Client: The target is a pyridoxamine 5'-phosphate oxidase family protein from Erysipelothrix.

Target sequence: MKQHIEPMISRQTIAYLSSVDAAGFPITKAISKPRKRDGLKVMYFTTKKPSTSVADYERNNKASVFFADEDRFQSASFIGHMEVETDAAIIDELWAHENAKVFSKGATKDEYCVLKFVADSVKFFSNYETAVYEL

Starting minibinder: MPKPKMTKKILKRLKAMQMLLEGDSDLTIQQLPDVKLMSEDEAVRIFQELAEQYGLDEVKEAIDKV

Modelled complex:
């Protein structure tokens, strides 16, 4: 069952990220799929500044990343921690391939923030069954 | 693949992809367009074909007006 998670999340256009706001409520937003992954453990996202979710993660780094495949009746729910990436080599690599530049007039690297999600576990739903994997 | 036309439906799908790539903090699940999204790769391909056909600035302006 675990071997099917990577193909499932690779098919998705959307990831759903959750953060904890200043009042302690969960806030969920839709974002494009991960820009880069290291298996299931690490996922990188980019988001334009200013970002309330980035401010939330800086205050409380607990996070979730959720994927859904409605056609296959599958979902993957990751919990872990979000970090604001500061490694210039990683930022430059992600920016070199950033498709936001295609759609946004005059977009520059310093207008974007890179988020690094480090997963602790994943709950996978597939074939009407649920499994949890520590990562 | 047939050349895409610059229809309102295609422009909404490109706008949705633009918003997802920007990760707009004000975007919520309820604000996603009521249209089926295309993949990121397909959206880039369609945008580039429209830009070649209509001009880059024309396509960007049309998306902004959605």
């Amino acid at each position: 069952m675990k071997q099917h998670i990577e193909p499932m999340i690779s098919r998705q256009t959307i990831a759903y990220l959750s953060s904890v706001d200043a009042a302690g409520f969960p806030i969920t937003k839709a974002i494009s799929k991960p820009r880069k992954r290291d298996g299931l453990k690490v996922m990188y996202f980019t988001t334009k500044k200013p970002s309330t979710s980035v401010a939330d993660y800086e205050r409380n780094n607990k996070a979730s990343v959720f994927f859904a495949d409605e056609d296959r009746f599958q979902s993957a729910s990751f919990i872990g921690h979000m970090e604001v990436e500061t490694d210039a080599a990683i930022i430059d690599e992600l920016w070199a391939h950033e498709n936001a530049k295609v759609f946004s007039k005059g977009a520059t690297k310093d207008e974007y923030c890179v988020l690094k999600f480090v997963a602790d576990s994943v709950k996978f739903f597939s074939n009407y069954e649920t499994a949890v994997y520590e990562l | 693949m047939p050349k895409p036309k610059m229809t309102k439906k295609i422009l909404k799908r490109l706008k949705a992809m633009q918003m997802l790539l920007e990760g707009d903090s004000d975007l919520t699940i309820q604000q996603l367009p009521d249209v089926k999204l295309m993949s990121e790769d397909e959206a880039v391909r369609i945008f580039q074909e429209l830009a070649e056909q209509y001009g880059l600035d024309e396509v960007k302006e049309a998306i902004d007006k959605v």

Consultant: All structures and outcomes here come from computation rather than experiment.

Client: What does mutating the binder with L14F, Q18I and E40Y do to binding?

Consultant: It weakens predicted binding. Originally, binder Leu14 grazes target Phe103, whose backbone hydrogen-bonds to binder Gln18. Binder Glu40 forms a salt bridge with target Arg35. The mutant has no reliable pose, but losing those polar links may matter.

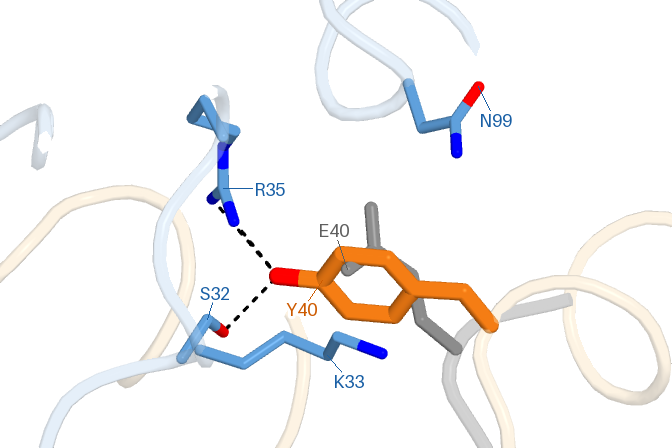
E40Y near target Arg35 and Asn99, with the old side chain gray, the new orange and target residues blue. The close-ups each come from a single predicted structure, whose polar contacts are dashed; the discussion ignores those that don't recur across predictions.

Client: Predict the consequence of E22D, G23A and A43Q for target engagement.

Consultant: Probably weaker engagement. The backbones of binder Glu22 and Gly23 hydrogen-bond to target Lys48 and Thr47, respectively, while binder Ala43 skims target Phe103. Replacing flexible glycine may strain the loop, though the mutant's placement is uncertain.

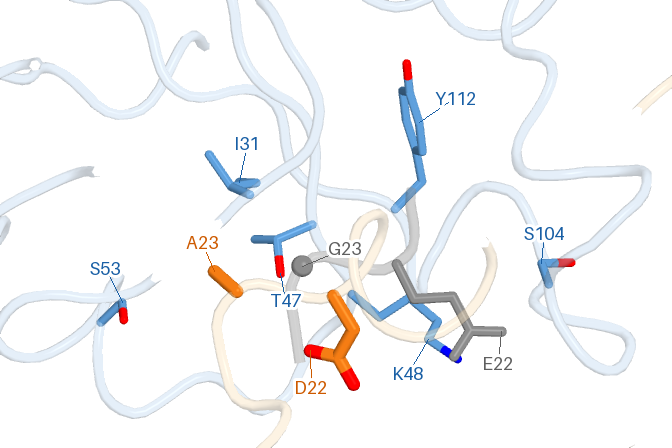
G23A and E22D near target Thr47 and Lys48.

Client: Rank L20Q, E22L and G23D against the incumbent, still the starting design.

Consultant: The incumbent is predicted to bind far more strongly. Its Leu20 nestles against target Ile14, Ala30, Ile31 and Ser32. The mutant cannot be placed confidently, but polar glutamine plausibly suits this largely nonpolar patch poorly.

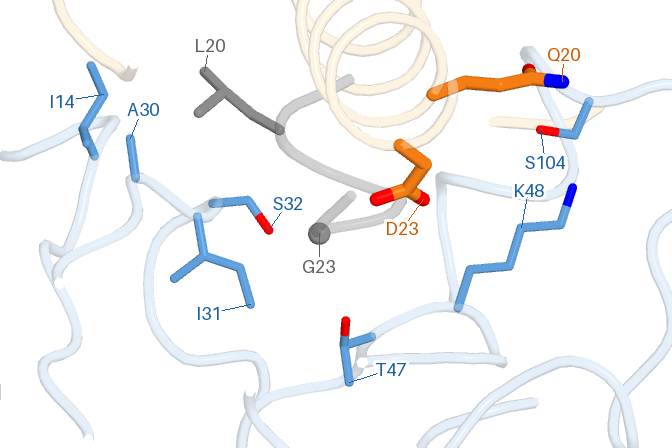
L20Q and G23D, laid onto the incumbent's pose, near target Ile14, Ile31 and Thr47.

Client: What do L20K and L32V do to binding?

Consultant: They weaken modelled binding, leaving no dependable pose. Both binder leucines touch target Ile14 and Ala30, so adding charge and shortening a side chain probably erode that hydrophobic contact.

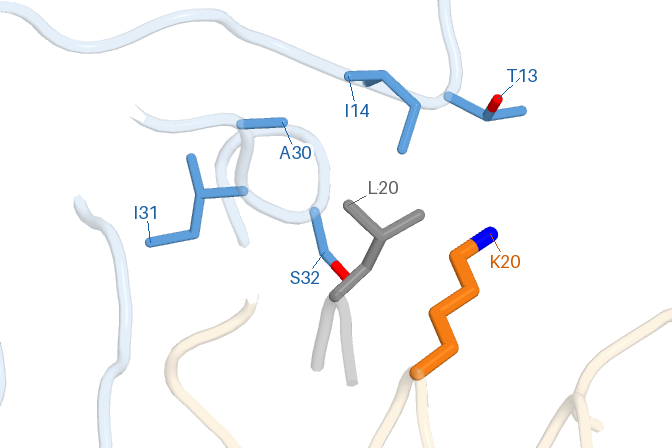
L20K near target Ile14, Ala30 and Ile31.

Client: Predict the consequence of Q18M and G23A.

Consultant: Probably weaker engagement. Methionine cannot reproduce binder Gln18's hydrogen bond to target Phe103, and alanine restricts the loop. Without a trustworthy pose, either explanation remains possible.

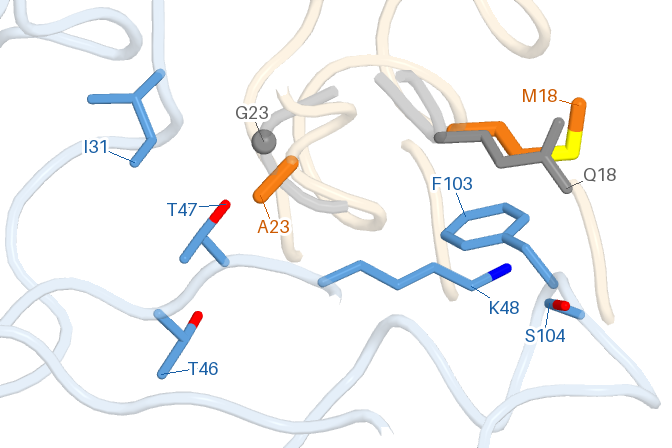
G23A and Q18M near target Thr47 and Phe103.

Client: Which binds more strongly, the incumbent or P33E with K60R?

Consultant: The mutant is predicted to be far stronger and becomes the incumbent. Where binder Lys60 only brushes the target, Arg60 hydrogen-bonds to the backbones of target Val102 and Phe103 and lies along Phe103, Ser104 and Lys105. Arginine's broad, donor-rich tip probably suits this exposed backbone.

Neither residue at binder position 33 makes lasting contact, but an indirect contribution is possible: nearby Val35 and Lys36 now reach target Ile14, and the lysine pairs with target Glu70. Binder Gln18's hydrogen bond is among the contacts lost.

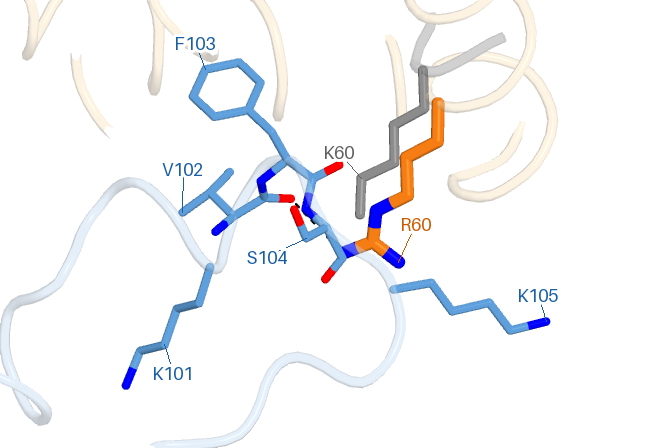
K60R near target Val102, Phe103, Ser104 and Lys105.

Client: What do L21V and R60Y do to binding?

Consultant: Nothing notable; predicted binding holds steady, and the incumbent stays. Binder Val21 keeps leucine's contacts with target Asn99, Ala100 and Phe103. Tyrosine retains the hydrogen bond to target Val102 but drops the one to Phe103, perhaps offset by binder Gln18 regaining its own.

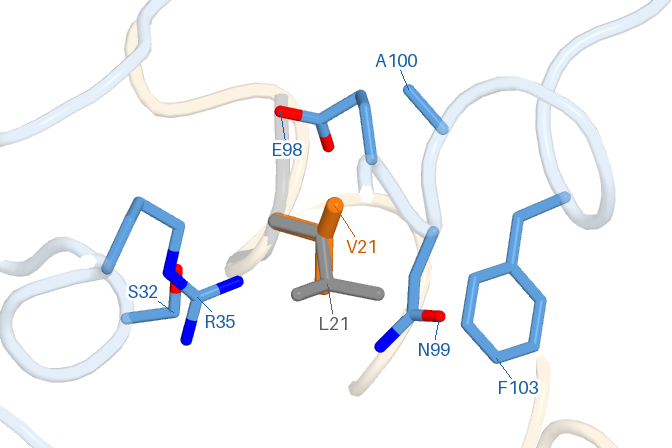
L21V near target Asn99, Ala100 and Phe103.

Client: Predict how G23D and R60F affect engagement.

Consultant: It probably weakens. Binder Asp23 gains a salt bridge to target Lys29 and hydrogen bonds to Ser51, Thr52 and Ser53. However, backbone pairing with target Ser32 and Lys48 disappears, and phenylalanine lacks arginine's hydrogen bonds. Those losses may outweigh the gains.

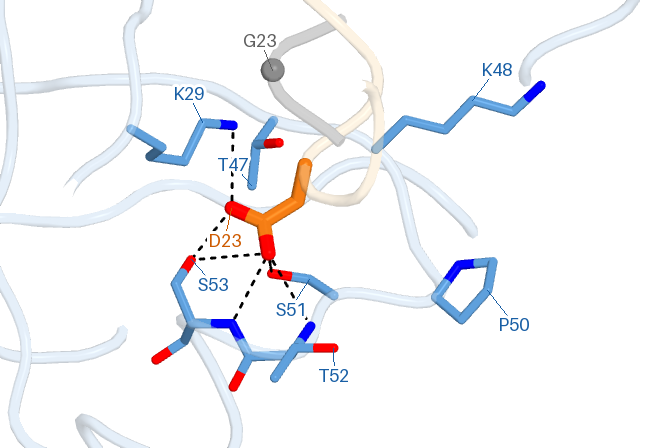
G23D near target Lys29, Ser51 and Ser53.

Client: Rank L20A, V35Q and V44H against the incumbent.

Consultant: The incumbent is expected to bind more strongly. Binder Ala20 keeps backbone bonding to target Ser32 but gives up leucine's packing. Binder Gln35 adds a hydrogen bond to target Thr13, and binder position 44 trades target Asn99 for Val102. The salt bridge to target Glu70 also goes, so several losses could contribute.

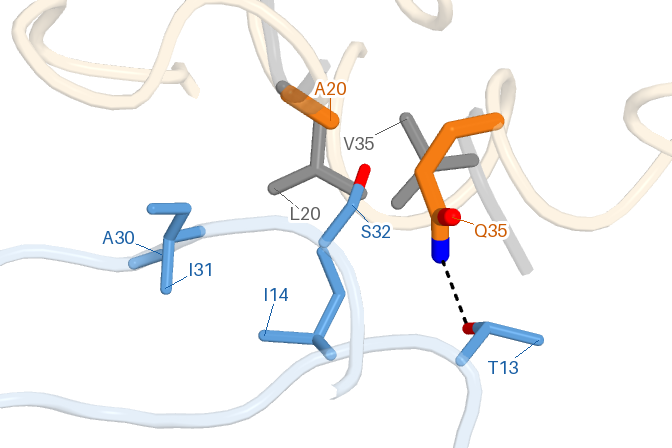
L20A and V35Q near target Thr13, Ile14 and Ser32.

Client: What do E22P and E40P do to binding?

Consultant: They greatly weaken predicted binding, and no convincing pose emerges. Both binder glutamates sit in helices, which proline tends to disrupt. It also cannot replace their side-chain links to target Ser104, Arg35 and Asn99.

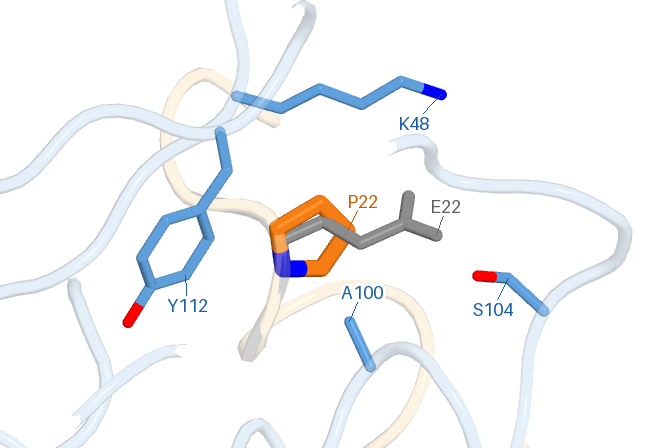
E22P near target Lys48 and Ser104.

Client: Predict the consequence of Q18H and E22N.

Consultant: Probably stronger engagement, and both carry forward. Binder His18 stays against target Phe103 and takes over the hydrogen bond to target Ser104 from binder position 22. There, asparagine preserves the backbone bonds to target Thr47 and Lys48 and adds a hydrogen bond to Tyr112. This division of labour may explain the gain, despite binder Arg60 losing its bond to target Phe103.

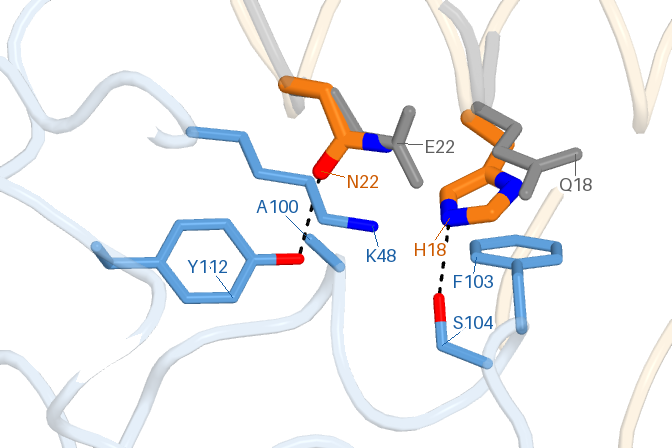
E22N and Q18H near target Phe103, Ser104 and Tyr112.

Client: Rank L21M, I29A and L37A against that new incumbent.

Consultant: The mutant appears stronger in the predictions and takes over. Binder Met21 keeps leucine's packing against target Asn99, Ala100 and Phe103, while its backbone gains a hydrogen bond to target Ser32. Binder Met17 and Ile63 now reach target Thr13 and Phe103, respectively. Flexible methionine may ease the fit, though the alanines could help indirectly; neither position makes stable contact before or after.

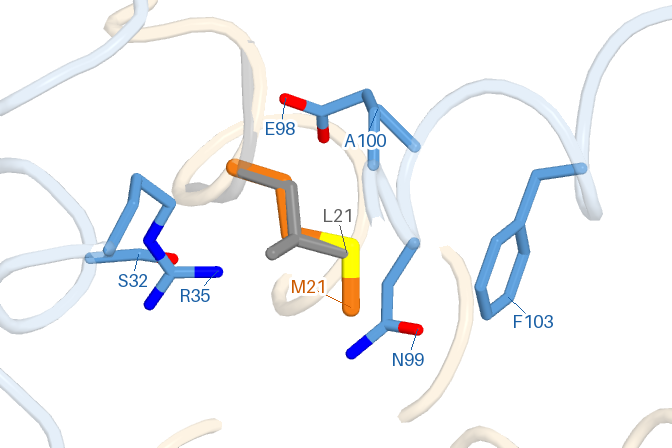
L21M near target Ser32, Asn99, Ala100 and Phe103.

Client: What do H18L and E40D do to binding?

Consultant: They sharply weaken computed binding, leaving the pose unresolved. Leucine cannot make binder His18's hydrogen bond to target Ser104, and aspartate may be too short to engage both target Arg35 and Asn99.

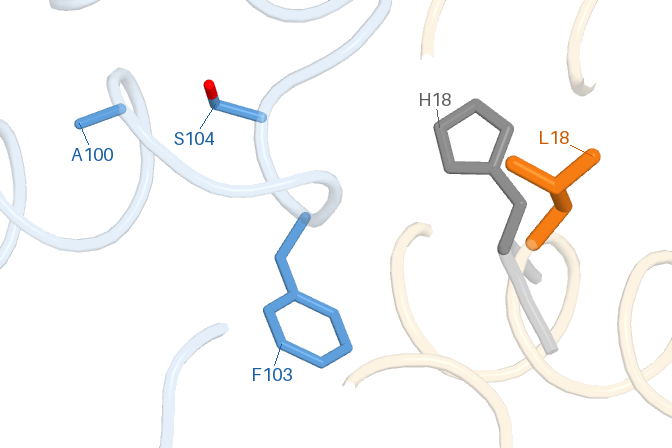
H18L near target Ala100, Phe103 and Ser104.

Client: Predict the consequence of H18A, N22F and R60Y.

Consultant: Probably much weaker engagement, with no reliable placement. The side chains that hydrogen-bond to target Ser104 and Tyr112 are gone. Since R60Y is tolerated alongside L21V, the other two mutations are likelier causes.

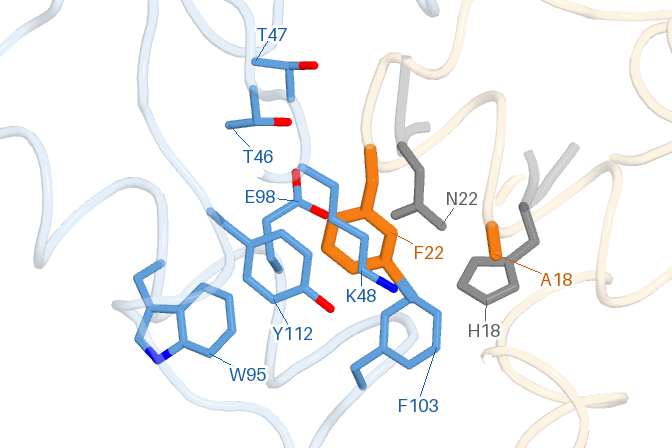
N22F and H18A near target Lys48, Phe103 and Tyr112.

Client: Which binds more strongly, the incumbent or L14I with L20A?

Consultant: The incumbent, by a large predicted margin. Binder position 14 slips to a glancing contact with target Phe103. Binder Ala20 again keeps its backbone bond to target Ser32 without leucine's packing, and binder His18 and Met21 lose target Ala100. Backbone bonding apparently cannot substitute for nonpolar bulk.

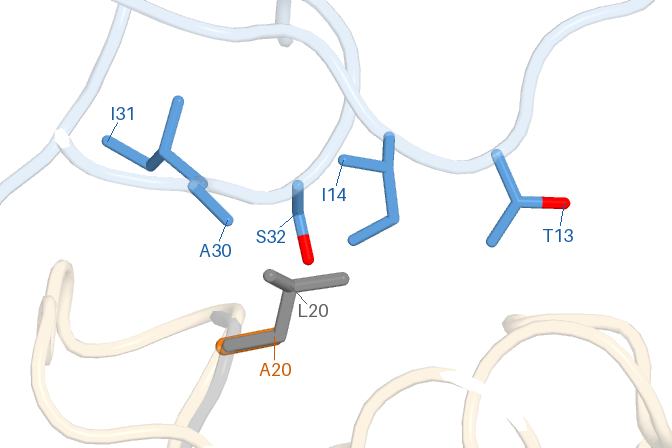
L20A near target Ile14, Ala30, Ile31 and Ser32.

Client: What do K36Y, M38S and E40D do to binding?

Consultant: They weaken predicted binding. Binder Tyr36 exchanges lysine's salt bridge with target Glu70 for a hydrogen bond to its backbone and loses target Ile14. Binder Asp40 holds target Arg35 but misses Asn99. A new bond from binder Ser38's backbone to target Thr13 seemingly fails to compensate.

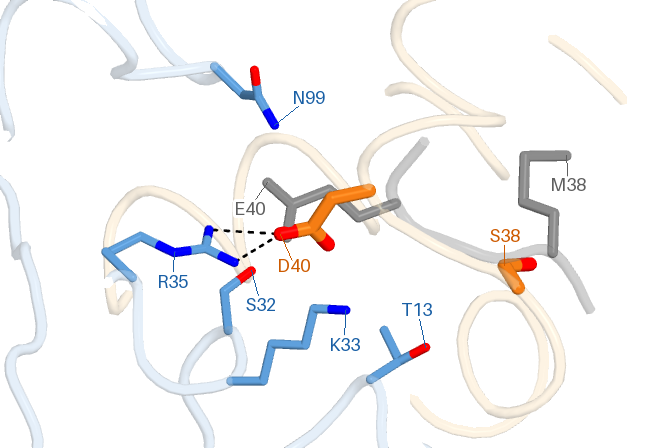
E40D and M38S near target Thr13, Arg35 and Asn99.

Client: Predict the consequence of N22I and E40K.

Consultant: Probably far weaker engagement. Isoleucine cannot keep asparagine's hydrogen bond to target Tyr112, and lysine puts a positive charge where glutamate pairs with target Arg35. Repulsion is plausible, though the pose is too uncertain to show it.

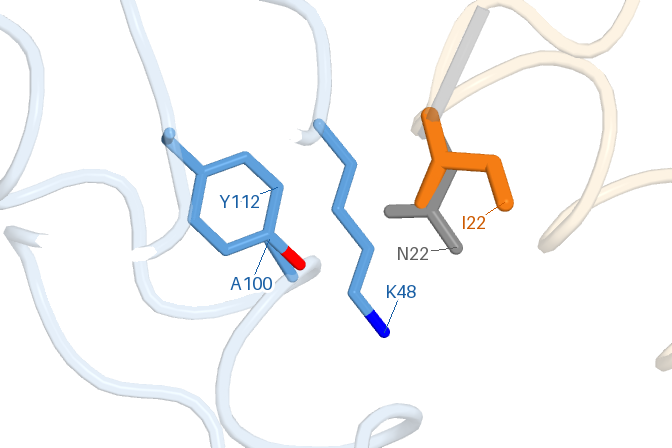
N22I near target Lys48 and Tyr112.

Client: Which design is best overall?

Consultant: The one carrying Q18H, L21M, E22N, I29A, P33E, L37A and K60R, predicted to bind far more strongly than the start.

Its sequence: MPKPKMTKKILKRLKAMHMLMNGDSDLTAQQLEDVKAMSEDEAVRIFQELAEQYGLDEVREAIDKV

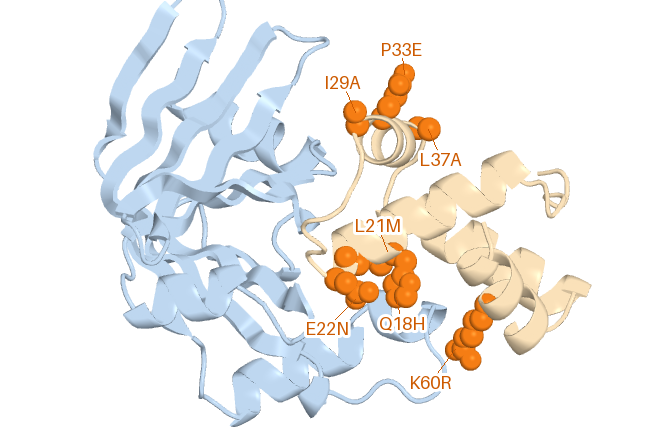
The final complex, with the target pale blue, the binder pale orange and side chains differing from the start as orange spheres.

Client: What does this target want from a binder?

Consultant: The predictions favor covering two nonpolar areas. Binder Leu20 fills the patch around target Ile14, Ala30 and Ile31, while binder Leu14, His18, Met21, Phe47 and Ile63 surround target Phe103.

Around them, they favor polar side chains with suitable reach: binder His18 for target Ser104, Asn22 for target Tyr112, and Arg60 for target Val102's backbone, although tyrosine can also make that bond. Binder Glu40 and Lys36 complement the charges of target Arg35 and Glu70. Glycine at binder position 23 may help preserve the neighboring backbone pairing with target Ser32 and Lys48.

They disfavor small or polar residues at binder position 20, nonpolar ones at 18 and 22, replacing Gly23, and shortening Glu40 or removing its negative charge. Every mutant combines mutations, so each single-position preference remains an inference.